Editing an antibody Fv against TnpV

The target is the TnpV protein from Bacillota, possibly a single domain of it: MMELTYTMQGDYLIPDLALQEEEIHIGKYGMLRRTFLKNHRKGTYASLMMSGKLNSHLMEIDRIAKERIETITTKLLENNPAPDKAIDPMGWTGHMNNLRHSAEESVLTELVYS

The starting heavy and light variable domains are: VH: EVQLQESGPSLVKPSQTLSLTCSVTGDSLFGFYQSWIRKFPGNKLEYMGYIFLGGTTNYHPSLKSRISITRDTSKNQHYLQLSSVTTEDTATYYCANLLDGYWGEGTLVTVSA VL: DIVLTQSPATLSVTPGDSVSLSCRASQSVGYALHWYQQKSHESPRLLIKYASILESGIPSRFSGSGSGTDFTLSINSVETEDFGMYFCQQSRSSLYTFGGGTKLEIK

Predicted complex (target, then binder):
Amino acid sequence: MMELTYTMQGDYLIPDLALQEEEIHIGKYGMLRRTFLKNHRKGTYASLMMSGKLNSHLMEIDRIAKERIETITTKLLENNPAPDKAIDPMGWTGHMNNLRHSAEESVLTELVYS
Amino acid sequence: EVQLQESGPSLVKPSQTLSLTCSVTGDSLFGFYQSWIRKFPGNKLEYMGYIFLGGTTNYHPSLKSRISITRDTSKNQHYLQLSSVTTEDTATYYCANLLDGYWGEGTLVTVSA
Amino acid sequence: DIVLTQSPATLSVTPGDSVSLSCRASQSVGYALHWYQQKSHESPRLLIKYASILESGIPSRFSGSGSGTDFTLSINSVETEDFGMYFCQQSRSSLYTFGGGTKLEIK
């Protein structure tokens, strides 16, 4: 028989197994959104919890954020080509990481932390 | 095709509340993000604030005590209320979705006795 | 607030000239800098997003460059329809700000 353990989430105790499943379903940006709402938008967080809409909201933010990051990164690469991967693989990796991190920073501000 | 249209009175007296409606038609990829911007005489643009997915809002600090942005998703409308207006609030008011790049046509609101 | 400073305030040119408009941010905005055109009695029109990405339907004579704090909008061979106001806008901060604008006018 599996023992249930609990973590405090805001003013609520939530089973740790349920928290693991939420992390799998809502994704990286969904989790960041949840933390943001809990800390900086407490009224909205409580309202989404009480209406049962929190998980669907977090999943939608995660999906939209991932799509927007991919779109921005792709477009930035078209306008800022990377070094040839075969000739300079470390330069290629650094360039791609820089573009993706820049797109991620924009999307965090524009969507996740709004 | 997405269209945004502002509506409301074009003349408001000082100390009253300015109330505007933005009506949105068409499919928008980021329709959950709605904002208000105003353009003063002299071509200065001011981002006033937004309402976002889940109902979160954020307002320009200089307007925080006087502004409210709300919405009715069943009507595809969002609303701007700016209280205690003065002649310095005379501007062209736009609703916009800056994530998609859509702007309404704008409506001139004059605050005059 | 992130202050965007545009220069010059006014740029007088003849159709066919190539021009560059500057936008400088008070702190780094990464690539989160966007360019708009606004003609008299019209709504702003998005030209360039994320410093260099040309918006669909915008002529290829428009291009953008820069990152961090220094950005440039370039118009290769200005046409008569290009005259009007140009402004930059940042989205790095959750409360967006706009530059003061550059007026592009016929010489």
């Amino acid at each position: 028989m599996m023992e249930l353990t609990y973590t405090m989430q805001g003013d609520y105790l939530i089973p740790d197994l349920a928290l693991q499943e939420e992390e799998i379903h809502i994704g990286k940006y969904g989790m960041l959104r949840r933390t943001f709402l809990k800390n900086h938008r407490k009224g909205t967080y409580a309202s989404l919890m009480m209406s049962g809409k929190l998980n669907s909201h977090l999943m939608e933010i995660d999906r939209i954020a991932k799509e927007r990051i991919e779109t921005i990164t792709t477009k930035l690469l078209e306008n800022n080509p990377a070094p040839d991967k075969a000739i300079d693989p470390m330069g290629w990796t650094g360039h791609m990481n820089n573009l993706r991190h820049s797109a991620e920073e924009s999307v965090l501000t524009e969507l996740v932390y709004s | 095709e997405v269209q945004l249209q502002e509506s409301g009175p074009s003349l408001v007296k000082p100390s009253q509340t300015l109330s505007l409606t933005c009506s949105v038609t068409g499919d928008s990829l980021f329709g959950f993000y709605q904002s208000w911007i105003r353009k003063f005489p002299g071509n200065k643009l001011e981002y006033m604030g937004y309402i976002f997915l889940g109902g979160t809002t954020n307002y320009h600090p200089s307007l925080k005590s006087r502004i409210s942005i709300t919405r009715d998703t069943s009507k595809n409308q969002h609303y701007l209320q700016l209280s205690s207006v003065t002649t310095e609030d005379t501007a062209t008011y736009y609703c916009a979705n800056l994530l998609d790049g859509y702007w309404g046509e704008g409506t001139l609101v004059t605050v005059s006795a | 607030d992130i202050v965007l400073t545009q220069s010059p305030a006014t740029l007088s040119v003849t159709p066919g000239d190539s021009v560059s408009l500057s936008c400088r941010a008070s702190q780094s905005v990464g690539y989160a800098l966007h360019w708009y055109q606004q003609k008299s009695h019209e709504s702003p029109r998005l030209l360039i997003k994320y410093a260099s990405i040309l918006e669909s339907g915008i002529p290829s004579r428009f291009s953008g460059s820069g990152s961090g704090t220094d950005f440039t909008l370039s118009i290769n061979s200005v046409e008569t329809e290009d005259f009007g106001m140009y402004f930059c806008q940042q989205s790095r901060s959750s409360l967006y700000t706009f530059g003061g604008g550059t007026k592009l006018e016929i010489k």

The site is mostly helical, with charged Arg33, Arg68 and Glu110, nonpolar Ile61, Leu76 and Leu111, and the terminal Ser114. Binder residues are marked heavy or light and numbered sequentially along each chain; unmarked residues are the target's. Every structure and outcome here is predicted, and none is measured. Each candidate is compared with the working design, the best so far.

1. What does changing heavy leucine 29 to lysine do? Result: The edit is computed to be favorable and enters the working design. Neither side chain makes steady contact with the target. Heavy Tyr50 gains a hydrogen bond to Ser114, but any link to the edit is indirect.

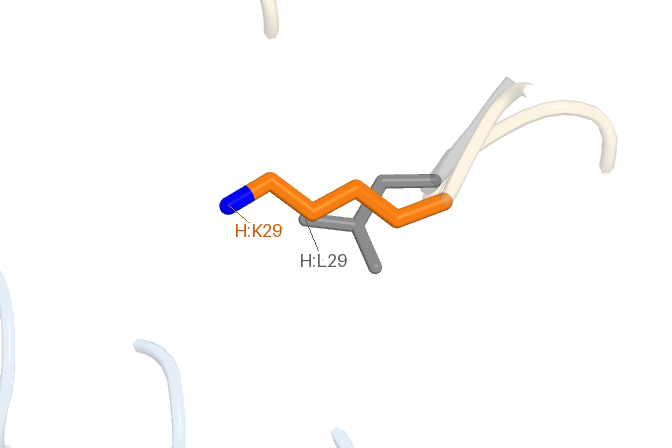
Heavy leucine 29 to lysine, with no target residue near enough to draw; close-ups show old side chains gray, new ones orange and target residues blue. In every panel, a dashed line is a polar contact in that particular model; the text goes by what most predictions agree on, which may be fewer bonds.

2. What about heavy tyrosine 33 to lysine with light alanine 32 to asparagine? Result: The pair is computed to be favorable, and both are kept. Heavy Lys33 hydrogen-bonds to Ser114 and the Glu110 backbone, where tyrosine had no steady contact. Light Asn32 replaces glancing contacts with hydrogen bonds to Ser106, Thr109 and Glu110. This candidate alone cannot divide the credit.

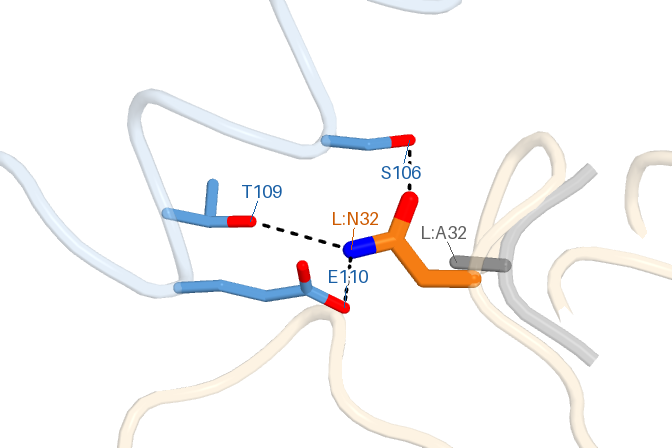
Light alanine 32 to asparagine, with Ser106, Thr109 and Glu110.

3. How do light tyrosine 50 to serine, serine 52 to threonine and tyrosine 96 to lysine fare together? Result: They are computed to be neutral and are not kept. Light Ser50 gives up the ring's packing and its hydrogen bonds to Arg68 and Glu110. Light Thr52 bonds to Asn80 and light Lys96 forms a salt bridge with Glu110, perhaps offsetting the loss.

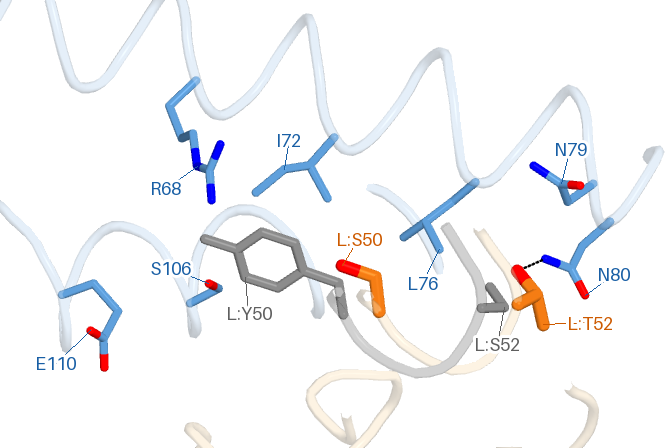
Light tyrosine 50 to serine and serine 52 to threonine, with Arg68, Ile72, Asn79, Asn80 and Glu110.

4. What follows from heavy glycine 54 to serine plus light tyrosine 50 to tryptophan? Result: This candidate is computed to be strongly unfavorable. Light Trp50 still lies against Ile72 but loses the bonds to Arg68 and Glu110. Heavy Ser54 bonds to His57, while heavy Leu53 and heavy Thr56 lose their bonds to Arg33. Either edit could be responsible.

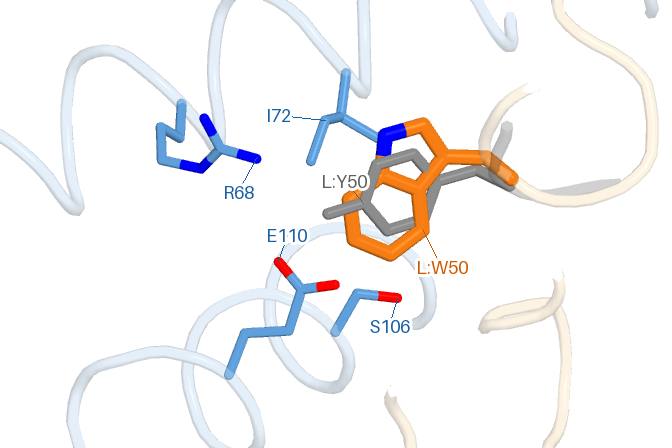
Light tyrosine 50 to tryptophan, with Arg68, Ile72, Ser106 and Glu110.

5. What if heavy lysine 33 goes to proline and heavy threonine 57 to leucine? Result: Together they are computed to be unfavorable. Proline cannot donate the lysine's hydrogen bonds to Glu110 and Ser114, while heavy 57 only brushes Arg41 either way. The lost lysine is the likelier cause, though it is not isolated here.

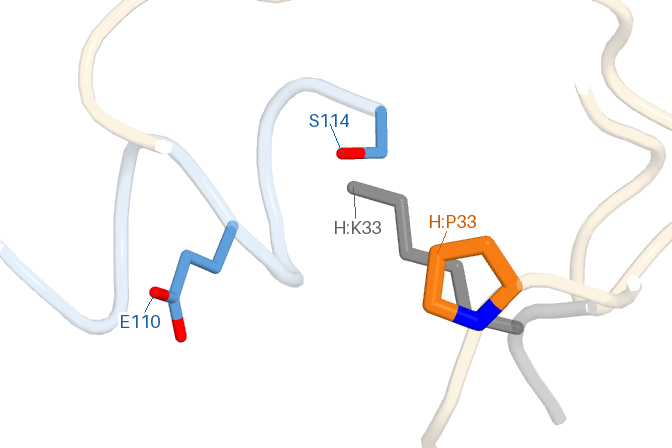
Heavy lysine 33 to proline, with Glu110 and Ser114.

6. What happens on returning light asparagine 32 to alanine? Result: The reversal is computed to be neutral, so asparagine stays. Its hydrogen bonds to Ser106, Thr109 and Glu110 vanish at little apparent cost, suggesting that heavy Lys33 supplies most of the gain in candidate 2.

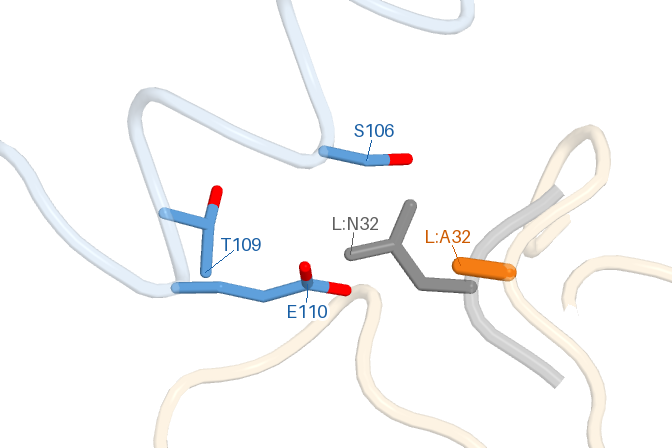
Light asparagine 32 to alanine, with Ser106, Thr109 and Glu110.

7. How does heavy phenylalanine 52 to tyrosine fare? Result: The added hydroxyl is computed to be unfavorable. The ring still meets Arg33, Leu111 and Ser114 and now bonds to the Leu111 backbone, but it loses Ile61. Nonpolar fit probably matters more here than an extra hydrogen bond.

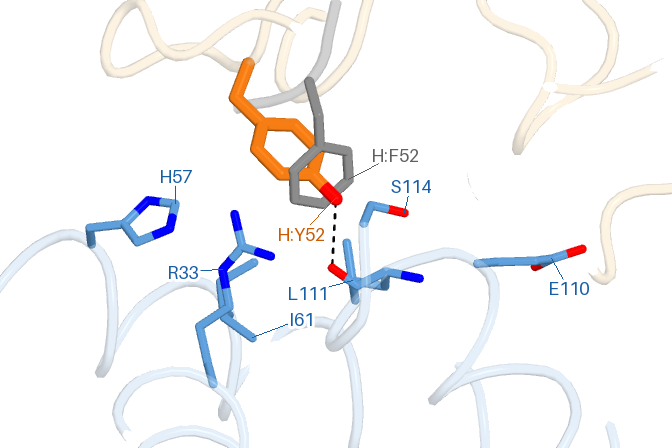
Heavy phenylalanine 52 to tyrosine, with Arg33, Ile61, Leu111 and Ser114.

8. What comes of light asparagine 32 to tyrosine? Result: It is computed to be strongly unfavorable. The complex can no longer be modelled with confidence, so its contacts are unknown. The ring may be too large for the space beside Ser106 and Thr109.

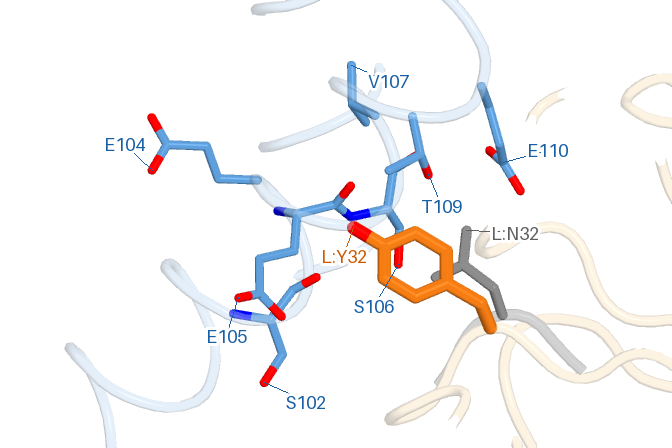
Light asparagine 32 to tyrosine, laid onto the earlier design's pose, with Ser106, Thr109 and Glu110.

9. What is the effect of heavy tyrosine 50 to phenylalanine? Result: Removing the hydroxyl is computed to be unfavorable. Tyrosine rests against Ser114, whereas phenylalanine makes no lasting contact, and heavy Thr56 also loses its bond to the Ser114 backbone. The hydroxyl may help organize this polar corner.

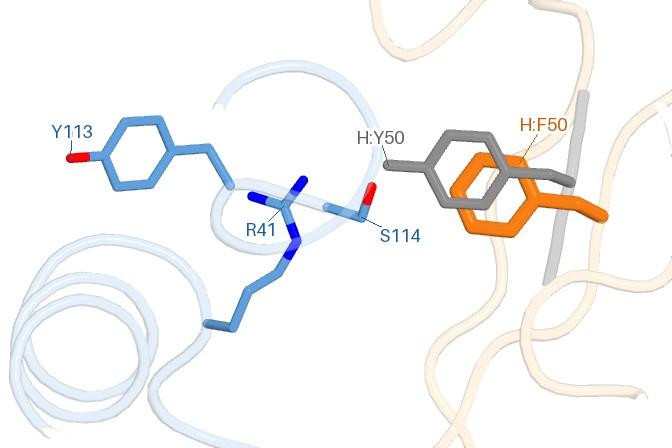
Heavy tyrosine 50 to phenylalanine, with Arg41, Tyr113 and Ser114.

10. What about returning heavy lysine 33 to tyrosine? Result: This reversal is computed to be strongly unfavorable. The bonds to Ser114 and the Glu110 backbone disappear, as with proline. A flexible, positively charged side chain appears to suit the oxygen-rich end of the target chain.

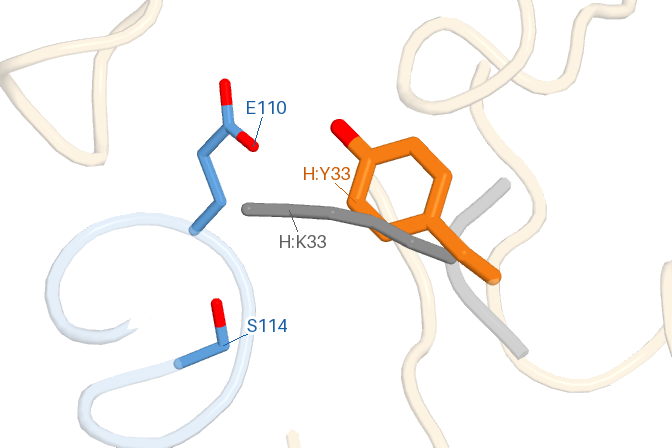
Heavy lysine 33 to tyrosine, with Glu110 and Ser114.

11. Does heavy leucine 53 to serine make a difference? Result: It is computed to be neutral, and leucine stays. Packing against His57 and Glu60 is lost, but the backbone bond to Arg33 survives. Heavy Phe32 picks up Glu60 and Ile61, possibly compensating.

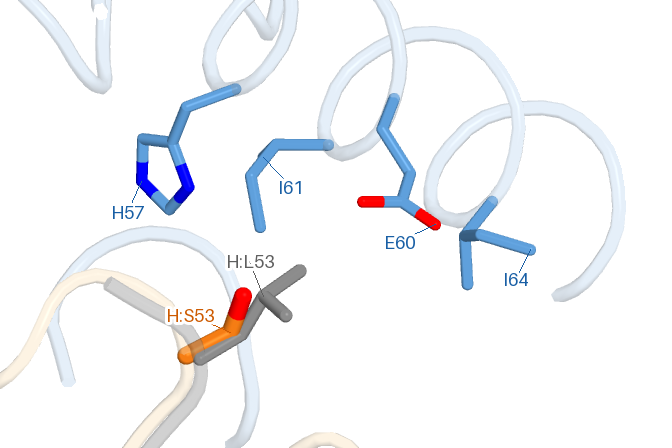
Heavy leucine 53 to serine, with His57, Glu60 and Ile61.

12. What does light asparagine 32 to isoleucine do? Result: The swap is computed to be neutral and is not adopted. Isoleucine trades the hydrogen bonds for packing against Glu105 and Ser106. Read with alanine and tyrosine, this suggests that size matters more than polarity in this working design.

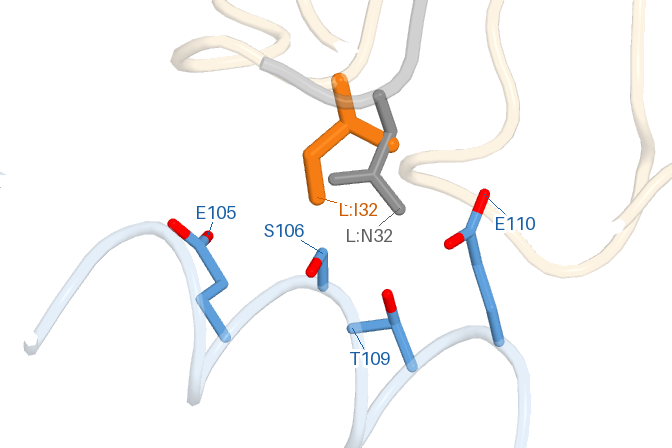
Light asparagine 32 to isoleucine, with Glu105, Ser106, Thr109 and Glu110.

13. And heavy leucine 53 to arginine? Result: Arginine is computed to be neutral, leaving the working design unchanged. It keeps the Arg33 backbone bond and the His57 contact and adds a salt bridge to Glu60, while light Tyr50 loses its bond to Arg68. As with serine, the side chain seems to matter little.

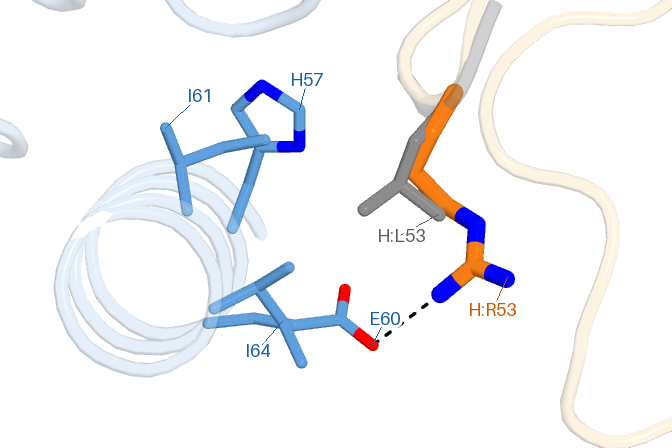
Heavy leucine 53 to arginine, with His57 and Glu60.

14. What happens with heavy phenylalanine 52 to tryptophan? Result: The larger ring is computed to be strongly unfavorable. It retains Arg33, Ile61 and Leu111 but loses Ser114, and heavy Leu53 and heavy Thr56 lose their bonds to Arg33. Its bulk probably displaces the surrounding loop.

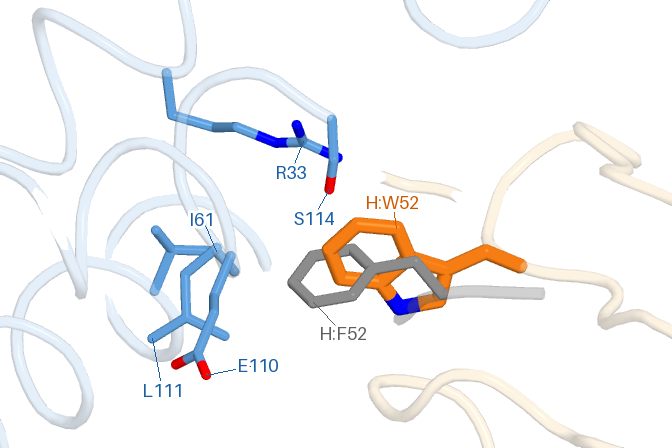
Heavy phenylalanine 52 to tryptophan, with Arg33, Ile61, Leu111 and Ser114.

15. How does heavy leucine 99 to valine compare? Result: Valine is computed to be unfavorable. Leucine lies against Glu110 and Leu111, while valine only grazes Arg68, apparently too short to fill the same space.

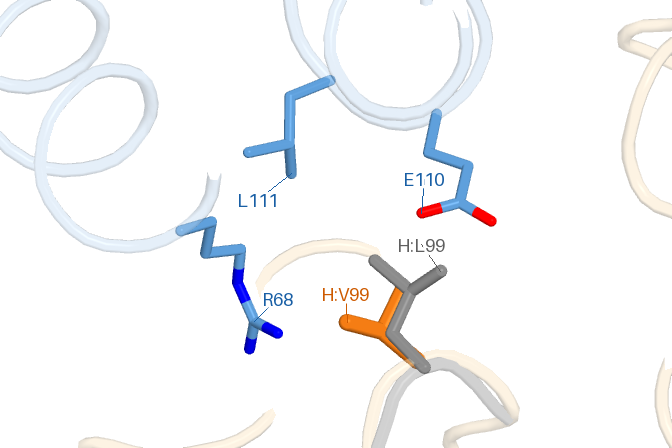
Heavy leucine 99 to valine, with Arg68, Glu110 and Leu111.

16. What about heavy glycine 54 to aspartate, heavy threonine 56 to serine and light tyrosine 31 to leucine? Result: The trio is computed to be favorable and joins the working design. Where glycine made little contact, heavy Asp54 forms a salt bridge with Arg33 and meets Thr44 and His57. Heavy Ser56 gives up the threonine's bonds to Arg33 and Ser114, and light Leu31 keeps Leu76 but loses Ser102. The charge pairing is a plausible cause, but no edit is isolated.

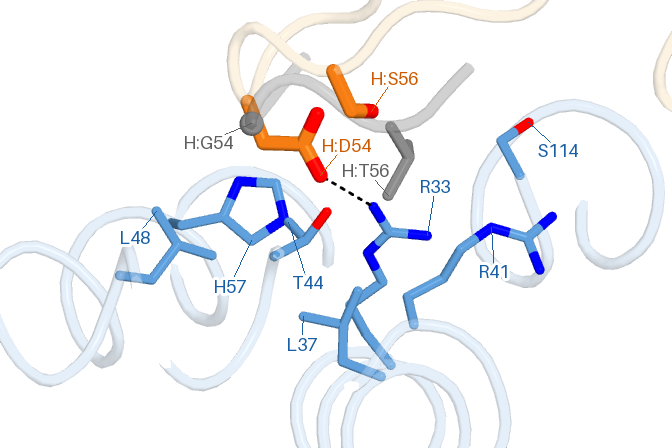
Heavy glycine 54 to aspartate and threonine 56 to serine, with Arg33, Thr44, His57 and Ser114.

17. What does light asparagine 32 to alanine do in this working design? Result: Here it is computed to be unfavorable. Hydrogen bonds to Thr109 and to the side chain and backbone of Ser106 give way to faint contacts. The contrast with candidate 6 suggests that asparagine's value depends on its surroundings, perhaps the smaller neighbor light Leu31.

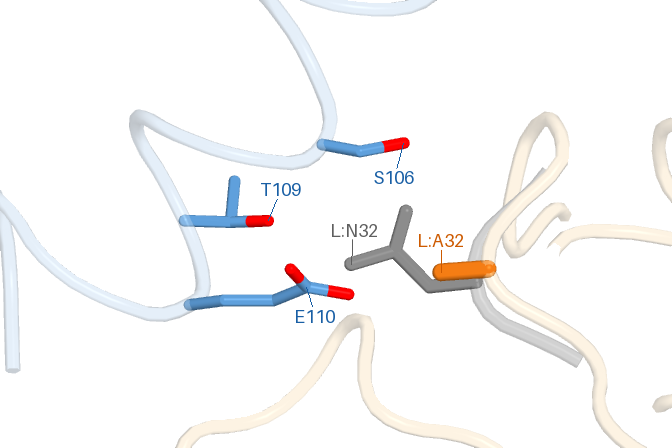
Light asparagine 32 to alanine, with Ser106, Thr109 and Glu110.

18. How do heavy phenylalanine 32 to isoleucine, heavy aspartate 54 to serine and light arginine 92 to lysine fare? Result: The set is computed to be unfavorable. Heavy Ile32 keeps Ile64 but loses Arg68 and Leu111. Heavy Ser54 reduces the Arg33 salt bridge to a hydrogen bond, while light Lys92 preserves the salt bridge to Glu105. The heavy edits are the likelier causes, but cannot be separated.

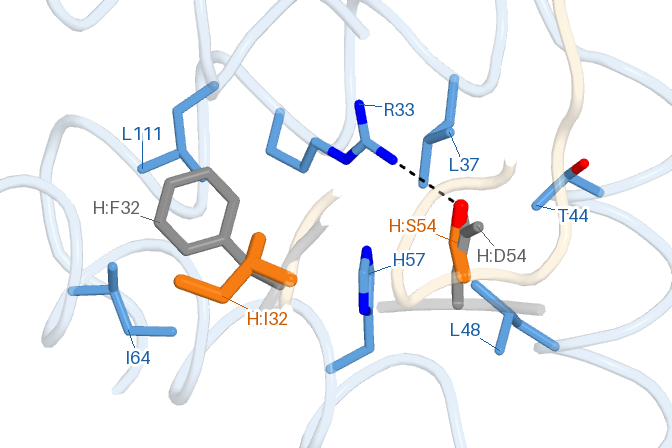
Heavy phenylalanine 32 to isoleucine and aspartate 54 to serine, with Arg33, His57, Ile64 and Leu111.

The best design overall is candidate 16, computed to be far more favorable than the start, with a confidently predicted interface. It carries heavy Lys29, Lys33, Asp54 and Ser56, and light Leu31 and Asn32.

Its sequences are: VH: EVQLQESGPSLVKPSQTLSLTCSVTGDSKFGFKQSWIRKFPGNKLEYMGYIFLDGSTNYHPSLKSRISITRDTSKNQHYLQLSSVTTEDTATYYCANLLDGYWGEGTLVTVSA VL: DIVLTQSPATLSVTPGDSVSLSCRASQSVGLNLHWYQQKSHESPRLLIKYASILESGIPSRFSGSGSGTDFTLSINSVETEDFGMYFCQQSRSSLYTFGGGTKLEIK

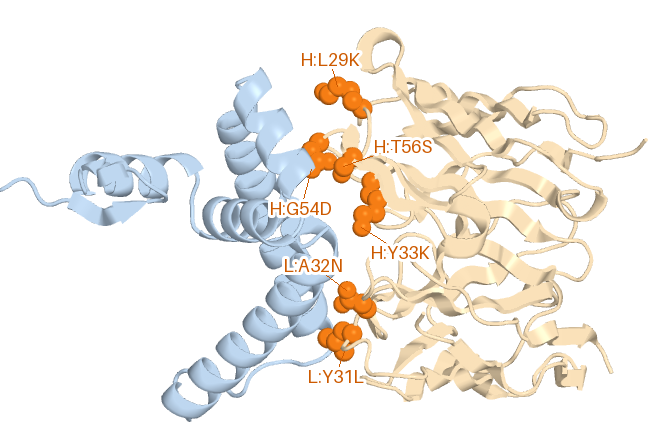
The whole final complex, with the target pale blue, the binder pale orange and side chains that differ from the start as orange spheres.

For this target, the predictions favor a well-fitted set of side chains around the end of its chain: lysine at heavy 33 and tyrosine at heavy 50 near Ser114, phenylalanine at heavy 52 against Ile61 and Leu111, and leucine at heavy 99 against Glu110. They also favor asparagine at light 32 beside Ser106 and Thr109 in the final setting, and lysine at heavy 29 for reasons the contacts leave unclear.

Aspartate at heavy 54 opposite Arg33, phenylalanine at heavy 32 against Ile64 and Leu111, and tyrosine at light 50 between Arg68 and Glu110 look useful, though each is tested only alongside other edits. Heavy 53 tolerates both small and charged replacements. The predictions argue against larger rings at heavy 52, tyrosine at light 32 or heavy 33, removing the hydroxyl at heavy 50 and shortening heavy 99. An added hydrogen bond or salt bridge does not by itself ensure better predicted binding.